# Editing a nanobody against a CsbD family protein

An arginine on a helix marks the middle of this site, with glutamates to either side and a short loop nearby. It belongs to the target, a CsbD family protein from Actinomycetota, whose sequence here may cover just one domain. All structures and binding outcomes below are computed, and none is measured.

Target: MGFTDKAKELANKTADAAQKGAKDARDKGEKLMLQRKLNASAEELGHVVYRQHEGMTGLDDEVNRLVAEMKALQAEIDAIPV

Starting nanobody (VHH): DVQLVESGGGLVQPGGSLRLSCAYSGSISGIRTVDWYRQAPGKERELVAGITFKDDPDADSTNYADSVKGRFTISRDSAKNTVYLQMNSLKPEDTAVYYCNAYVRGPNGFRHYWGQGTQVTVSS

Structure prediction before any mutation:
Amino acid sequence: MGFTDKAKELANKTADAAQKGAKDARDKGEKLMLQRKLNASAEELGHVVYRQHEGMTGLDDEVNRLVAEMKALQAEIDAIPV
Amino acid sequence: DVQLVESGGGLVQPGGSLRLSCAYSGSISGIRTVDWYRQAPGKERELVAGITFKDDPDADSTNYADSVKGRFTISRDSAKNTVYLQMNSLKPEDTAVYYCNAYVRGPNGFRHYWGQGTQVTVSS
């Protein structure tokens, strides 16, 4: 492998590392945003259950919607490699 | 922050009607529910009716305690930033201070905001 070939190989490895680092940063940011959404859905579910305990009726559909939302958010989080 | 102001309370005879208003202002984009509570003298505060805000106000969901079903109706006029409680067929047992409560999503989680209350008195 000549001098020019080694310089090209190093440049390619450097570009690959920079691209991976940028992707990992985007993935970590997306994961944090999804975790915040999951936490907000859990707080909202707690409020709905509190209203049920206080005697409010007709809230089963809202409970089911929030549980489904939380499951979907957790699946999205789990699919992010970082 | 969210500010809530109740109005429309008063003295009414049994069988009469009143409409309460809960005007909300401030950082209102995060409001998820507006609930009406009431507290009679010497009793614990109790949940009466609630509305869950949707992006389309026509899709809002409403829920009631058993004691008021069929007599009370909660609604929202989003153009006026106001939630209403229409109270029909009023009974002496409905006498209480009525409070509205907003459950609001903020940057650090959800918070409850309360109005100062409006007195409803049902008496002969």
């Amino acid at each position: 492998m000549g001098f020019t070939d080694k310089a090209k190989e190093l440049a390619n490895k450097t570009a690959d590392a920079a691209q991976k680092g940028a992707k990992d940063a985007r993935d970590k940011g997306e994961k944090l945003m999804l975790q915040r959404k999951l936490n907000a859905s859990a707080e909202e579910l707690g409020h709905v259950v509190y209203r049920q305990h206080e005697g409010m009726t007709g809230l089963d559909d809202e409970v089911n919607r929030l549980v489904a939302e939380m499951k979907a958010l957790q699946a999205e989080i789990d699919a992010i490699p970082v | 922050d969210v500010q809530l102001v109740e109005s429309g309370g008063g003295l009414v005879q049994p069988g009469g009607s009143l409409r309460l208003s809960c005007a909300y202002s401030g950082s209102i984009s995060g409001i998820r529910t507006v609930d009406w509570y009431r507290q009679a003298p010497g009793k614990e505060r109790e949940l009466v009716a609630g509305i869950t805000f949707k992006d389309d106000p026509d899709a809002d969901s409403t829920n009631y305690a058993d004691s008021v079903k069929g007599r009370f109706t909660i609604s929202r006029d989003s153009a006026k930033n106001t939630v209403y409680l229409q109270m029909n067929s009023l009974k002496p047992e409905d006498t209480a201070v009525y409070y509205c409560n907003a459950y609001v999503r903020g940057p650090n989680g959800f918070r409850h905001y309360w109005g100062q209350g409006t007195q409803v008195t049902v008496s002969s």

Numbering runs sequentially along each chain and follows no antibody scheme. The arginine, target R51, initially meets binder T33, D35 and L47. The binder's CDR3 lies along target A40, E43 and H47, its CDR2 reaches target E62, and its framework meets the target loop from M56 to L59.

## 1. Mutant D35E

D35E lengthens the CDR1 aspartate that forms a salt bridge with target R51. The prediction for this mutant is far weaker binding than the starting design. No reliable pose emerges. Since the charge is unchanged, the salt bridge probably depends on reach, with little room for an extra methylene.

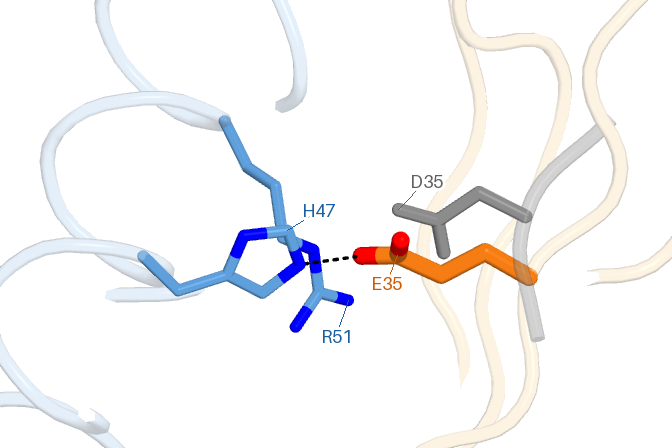
D35E beside target H47 and R51, with the old side chain in gray, the new one in orange and target residues in blue. Throughout, dashed lines are the polar contacts of just the one model drawn; the text follows the consensus of the predictions, so the two can differ.

## 2. Mutant G50N, T52S

G50N and T52S change CDR2, where G50 grazes target R51 and M56, and T52 grazes target R51 and E62. Against this target, the mutant is a far worse predicted binder than the starting design. It cannot be placed with confidence. Asparagine may crowd target R51, though the loss of threonine's methyl could also matter.

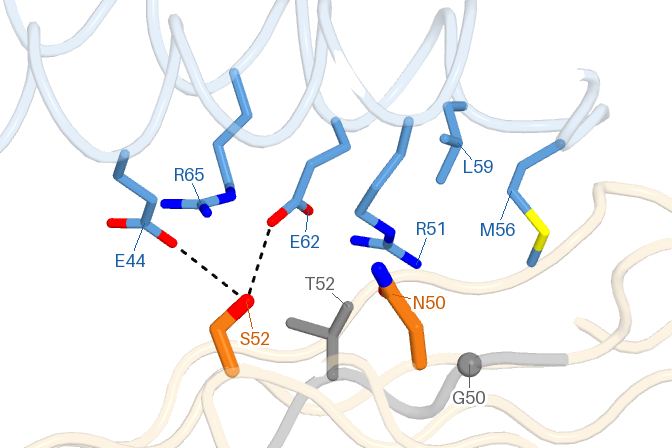
G50N and T52S with target R51, M56 and E62.

## 3. Mutant R32Y

R32Y puts an aromatic ring in place of the CDR1 arginine that forms a salt bridge with target E44. Following this edit, the nanobody is predicted to bind more strongly, and it becomes the best design so far.

Y32 rests against target E44, H47 and V48 and hydrogen-bonds to target E62, while binder T52 gains a hydrogen bond to target R51. A ring that covers one helix while its hydroxyl reaches the other seems to be worth more than a flexible charge pair.

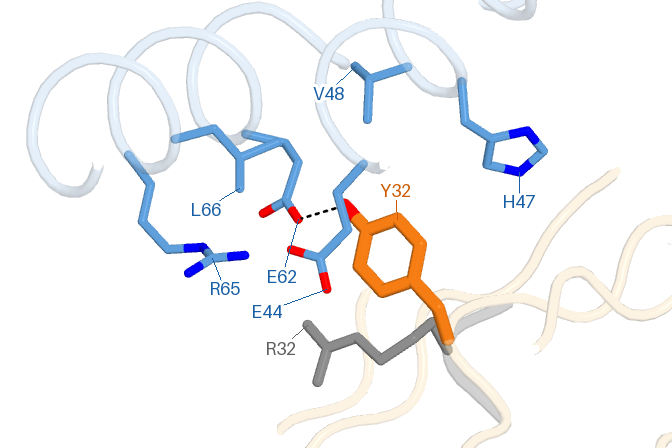
R32Y with target E44, H47, V48 and E62.

## 4. Mutant Y32N, K54G

Y32N removes the ring from target E44, H47, V48 and E62. K54G removes a CDR2 lysine that pairs with target E62 close to the like-charged target R65. The modelled result is much weaker binding than the best design so far. The pose is uncertain, plausibly because both binder side chains that bond to target E62 go at once.

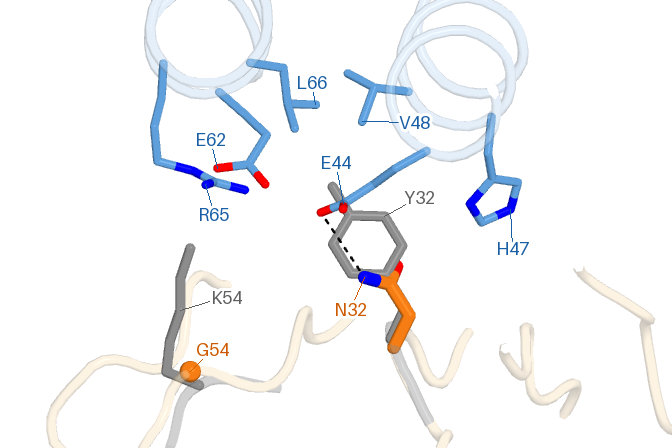
Y32N and K54G with target E44, H47, V48, E62 and R65.

## 5. Mutant P107S

P107S replaces a CDR3 proline that has no lasting contact with the target. As a binder, the mutant is predicted to be about as good as the best design so far, and it is not carried forward. Serine makes no lasting contact either, and the loop apparently does without proline's rigidity.

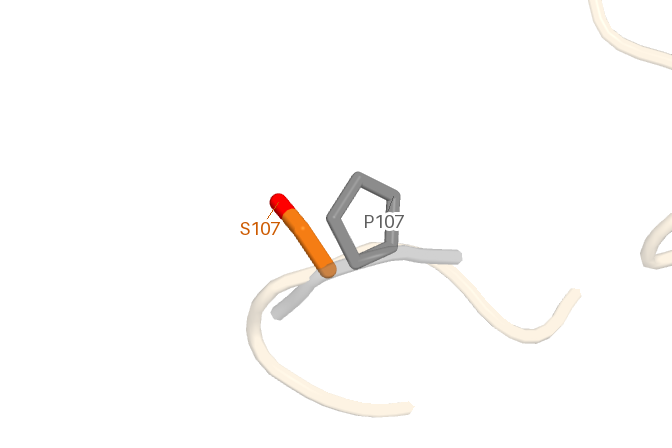
P107S, with no target residue near enough to draw.

## 6. Mutant T33D, K54A

T33D changes a CDR1 threonine that hydrogen-bonds to target H47 and lies against target H47 and R51. K54A takes away the salt bridge to target E62. After these edits, predicted binding is far weaker. No dependable pose is found. Aspartate might seem to suit the nearby arginine, but it lacks threonine's methyl and hydroxyl, and the missing lysine could be just as responsible.

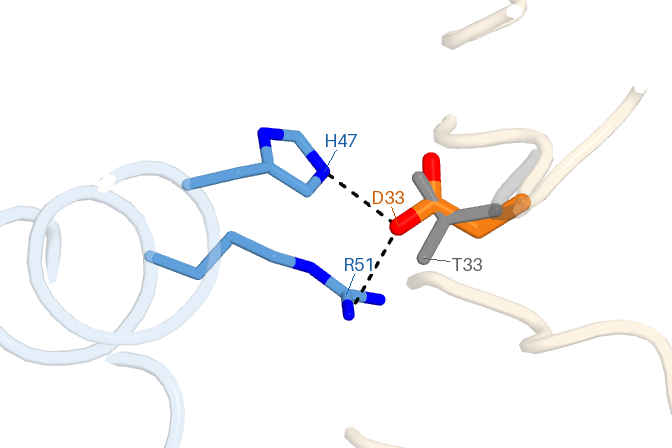
T33D with target H47 and R51.

## 7. Mutant Y32D, T52R, K54G, Y103F

Y32D puts an acid where the ring spans target E44, H47, V48 and E62. T52R replaces a hydrogen-bond partner of target R51, K54G drops the bridge to target E62, and Y103F trims the hydroxyl from a ring on target H47. The computed outcome is far poorer binding, with no trustworthy pose. Repulsion may contribute, since an acid arrives near target glutamates and an arginine near target R51.

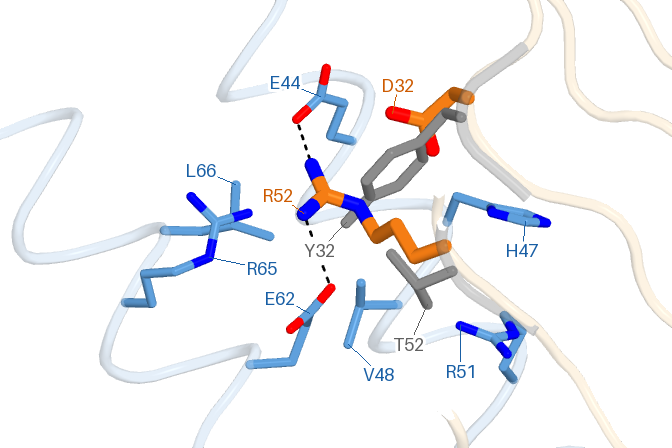
Y32D and T52R with target E44, H47, R51 and E62.

## 8. Mutant Y32R, F110L

Y32R restores arginine in place of the ring on target E44, H47, V48 and E62. F110L shrinks the CDR3 phenylalanine lying on target A40, E43 and E44. This mutant is a much worse predicted binder than the best design so far. R32 regains its salt bridge to target E44, and L110 touches only target E43. Reduced coverage of the helix at both positions is the likely cost.

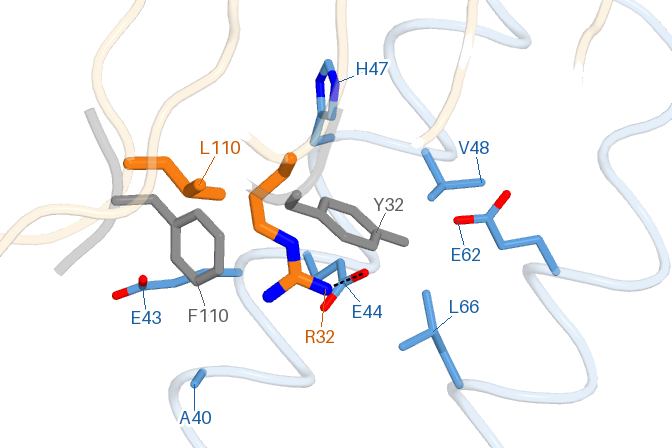
Y32R and F110L with target A40, E43, E44, H47 and V48.

## 9. Mutant T52W, K54D

T52W puts a bulky indole where threonine hydrogen-bonds to target R51, and K54D reverses the charge facing target E62. Following these edits, the nanobody is expected to bind far more weakly. Its placement is unresolved. Crowding by tryptophan and repulsion between aspartate and target E62 are both plausible causes.

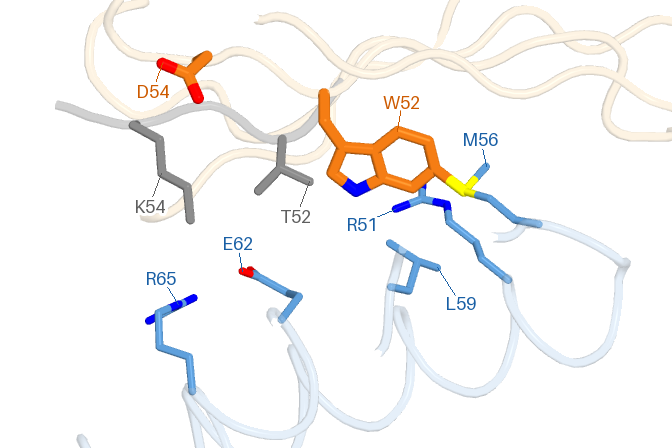
T52W and K54D with target R51, E62 and R65.

## 10. Mutant G50A, I51A

G50A and I51A alter neighboring CDR2 residues that lightly touch target R51, with G50 also brushing target M56. Here the prediction is much worse binding.

A50 presses on target R51, A51 still only skims it, and the pose shifts. Binder Y37, S61 and N63 gain hydrogen bonds to target E54, E44 and R51, respectively, but binder Y32 loses its hold on target E44, V48 and E62. The added methyl or the smaller residue 51 may reseat the nanobody, and the new bonds apparently do not compensate.

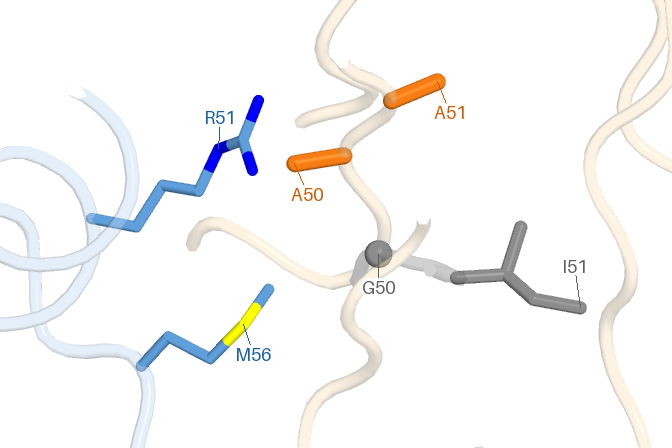
G50A and I51A with target R51 and M56.

## 11. Mutant G30S

G30S adds a small side chain at a CDR1 position with no persistent target contact. The mutant is modelled as roughly equal to the best design so far, which stays in place. S30 makes no persistent contact either. Binder Y32 loses its packing against target V48, suggesting that this contact alone is not decisive.

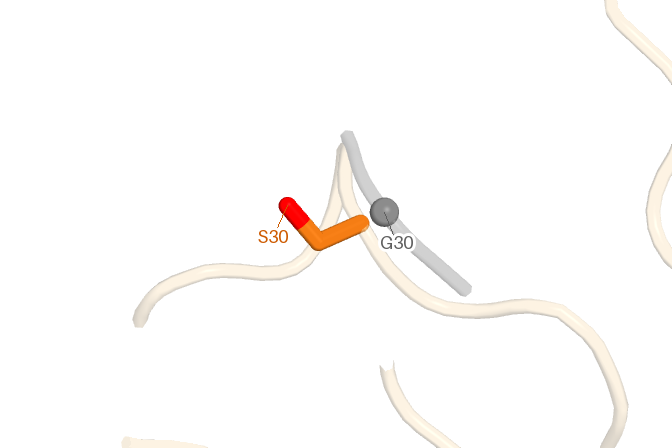
G30S, with no target residue within drawing range.

## 12. Mutant T33F, R105S

T33F enlarges the threonine set against target H47 and R51, and R105S removes a CDR3 salt bridge to target E44. With these edits, computed binding is far weaker. No convincing pose remains. Phenylalanine cannot keep the hydrogen bond to target H47 and may be too large, though its effect is not separated from that of R105S.

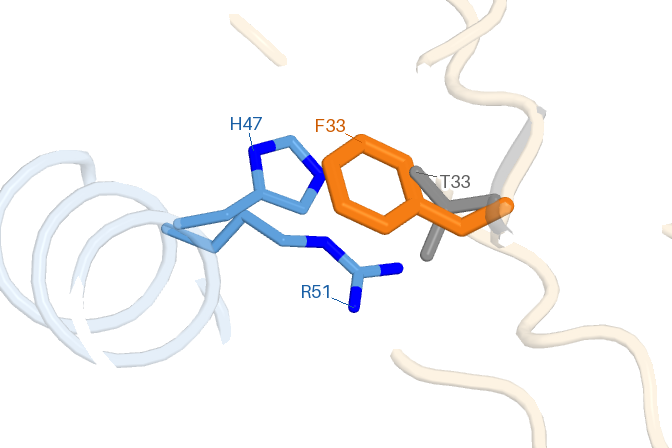
T33F with target H47 and R51, the mutant laid onto the earlier design's pose.

## 13. Mutant F110I

F110I exchanges the ring on target A40, E43 and E44 for a branched aliphatic side chain. The predicted result is a large loss of binding, and the new contacts cannot be assigned reliably. Because this edit stands alone, it suggests that hydrophobicity is not enough here and that a flat ring fits the helix surface better.

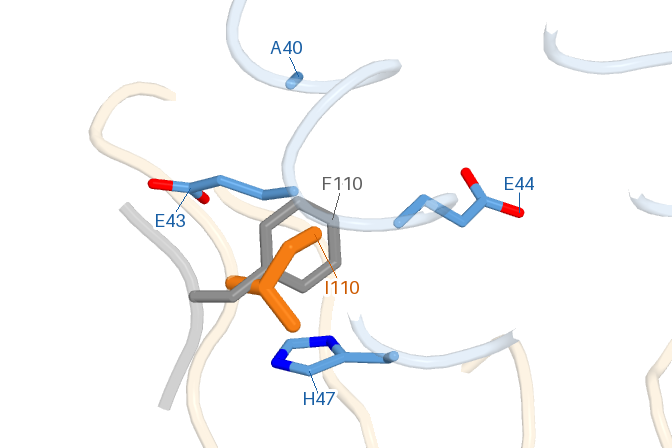
F110I with target A40, E43, E44 and H47.

## 14. Mutant Y32W, Y103N, G109A, F110L

Y32W enlarges the ring that spans target E44, H47, V48 and E62. In CDR3, Y103N removes a ring from target H47, G109A adds a methyl where glycine brushes target E43, and F110L removes the ring on target A40, E43 and E44. Against the target, this is a far worse predicted binder than the best design so far. It has no settled pose. Losing both CDR3 rings is a reasonable explanation, but no edit is isolated.

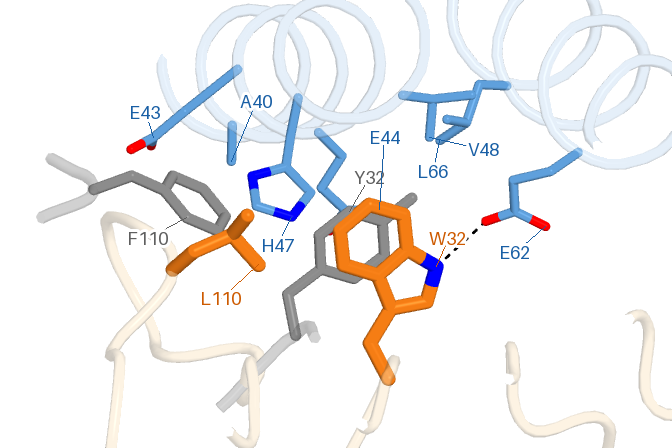
Y32W and F110L with target A40, E43, E44, H47 and E62.

## 15. Mutant Y32L, G50N, R105P, F110G

Y32L and F110G remove rings that together cover target A40, E43, E44, H47 and V48. G50N adds bulk beside target R51 and M56, and R105P replaces a salt-bridge partner of target E44. After these edits, the nanobody is predicted to bind much more weakly. No clear pose emerges, and lost packing, crowding and a reshaped CDR3 backbone could all contribute.

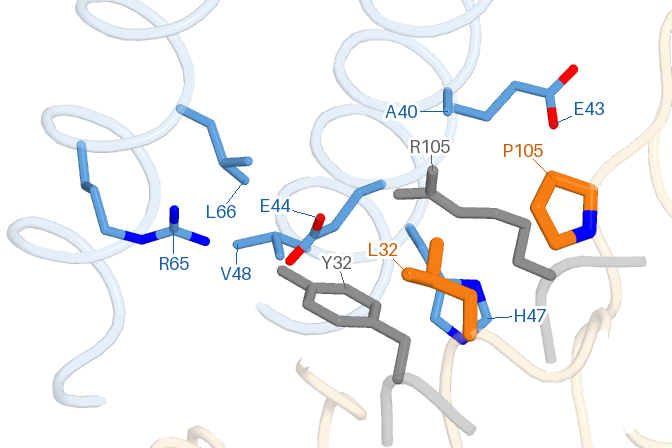
Y32L and R105P with target A40, E43, E44, H47 and V48.

## 16. Mutant G30S, D58G, P107S, F110H

G30S, D58G and P107S change binder positions without stable target contacts, while F110H puts a polar ring where phenylalanine lies on target A40, E43 and E44. The prediction is better binding, and this mutant becomes the best design so far with all four edits.

H110 keeps that packing and adds hydrogen bonds to target E43 and E44, and its backbone also bonds to target E43. The other edited positions still lack stable contacts, and binder T33 loses its packing against target H47. Histidine plausibly suits this acidic patch by being both flat and a hydrogen-bond donor. G30S and P107S each change little alone, but neither F110H nor D58G is tested separately, so the credit remains open.

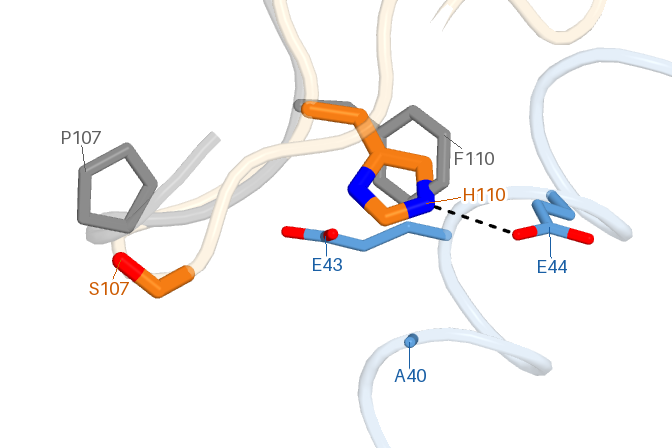
F110H and P107S with target A40, E43 and E44.

## 17. Mutant T52K

T52K adds a positive charge where threonine now only grazes target R51 and E62. The mutant is a far poorer predicted binder than the best design so far. K52 lies against target E62 and forms a salt bridge with it, close to target R65. Binder K54 loses its own bridge and its proximity to target R65, and binder T33 comes off target R51. The new lysine seems to take over an existing partner while disturbing the central packing.

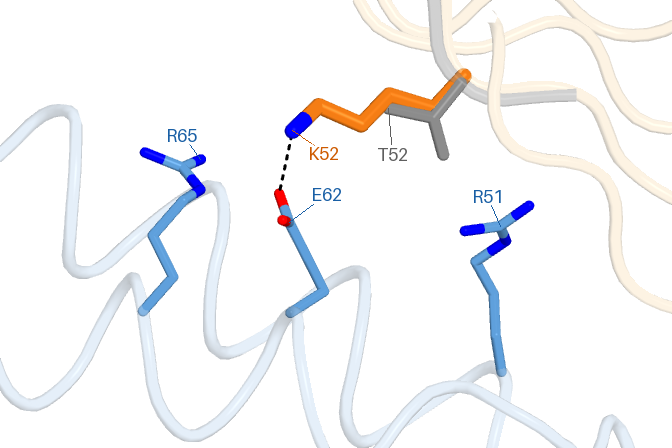
T52K with target R51, E62 and R65.

## 18. Mutant R105E, G106E

R105E reverses the CDR3 charge that pairs with target E44, and G106E adds an acid at a position with no regular target contact. Following these edits, the nanobody is predicted to bind more strongly, and both are carried forward.

E105 sits near the like-charged target E44, E106 makes no regular contact, and binder T33 regains its packing against target H47. These contacts do not readily explain the gain. A subtle change in how CDR3 sits is possible, from either edit.

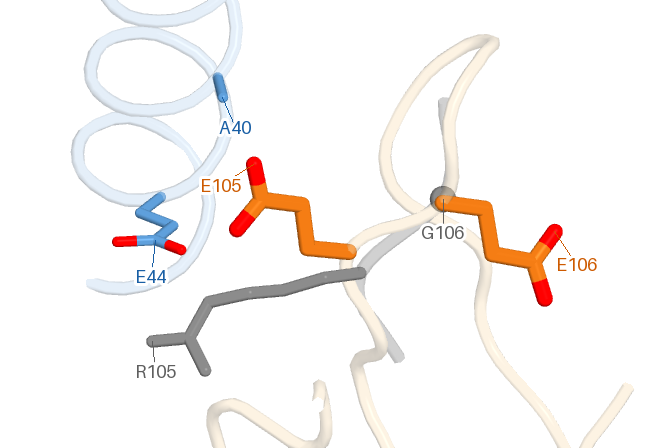
R105E and G106E with target A40 and E44.

## 19. Mutant G50W

G50W places the largest side chain where glycine skims target R51 and M56. The computed outcome is far weaker binding than the best design so far, with no credible pose. Every mutant with a side chain here, whether alanine, asparagine or tryptophan, fares badly, which suggests little room beside target R51. Only tryptophan is tested alone.

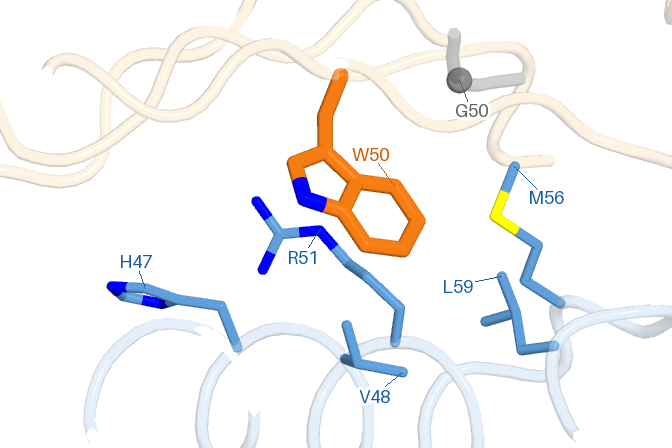
G50W with target H47, V48, R51, M56 and L59.

## The final design

The overall best is mutant 18, which carries G30S, R32Y, D58G, R105E, G106E, P107S and F110H. It is predicted to bind far better than the starting design, and its interface is modelled with confidence.

Final nanobody: DVQLVESGGGLVQPGGSLRLSCAYSGSISSIYTVDWYRQAPGKERELVAGITFKDDPGADSTNYADSVKGRFTISRDSAKNTVYLQMNSLKPEDTAVYYCNAYVEESNGHRHYWGQGTQVTVSS

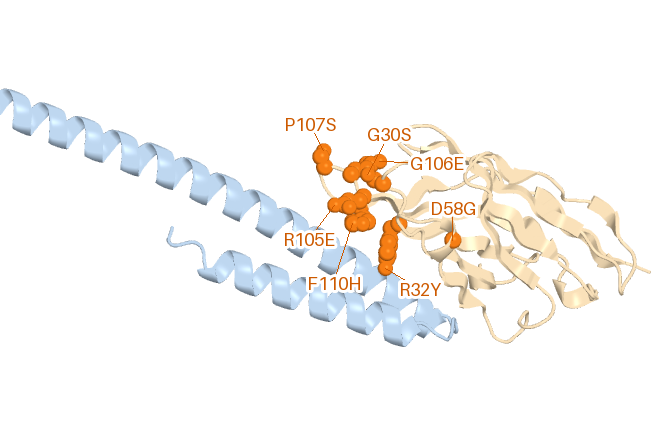
The whole final complex, with the target in pale blue, the binder in pale orange and side chains that differ from the start as orange spheres.

## What this target wants from a binder

The predictions favor rings with polar groups along the target helix from A40 to V48. Tyrosine at binder position 32 covers target E44, H47 and V48 while bonding to target E62, and it is the only gain traced to a single edit. Binder position 110 favors a flat ring, with histidine also able to bond to target E43 and E44, and binder Y103 lies on target H47. Neither arginine salt bridge to target E44 appears necessary.

Around target R51, the predictions favor small binder residues: aspartate at 35 for the salt bridge, threonines at 33 and 52, and glycine at 50. Binder K54 pairs with target E62, although it, like binder T33, is only changed alongside other positions. Framework L47, N63, Y64 and K69 hold the target loop through packing and hydrogen bonds, and alternatives there are untested.

The edits to avoid, by these predictions, are added bulk or length near target R51, an aliphatic side chain at binder position 110, and a second lysine competing for target E62.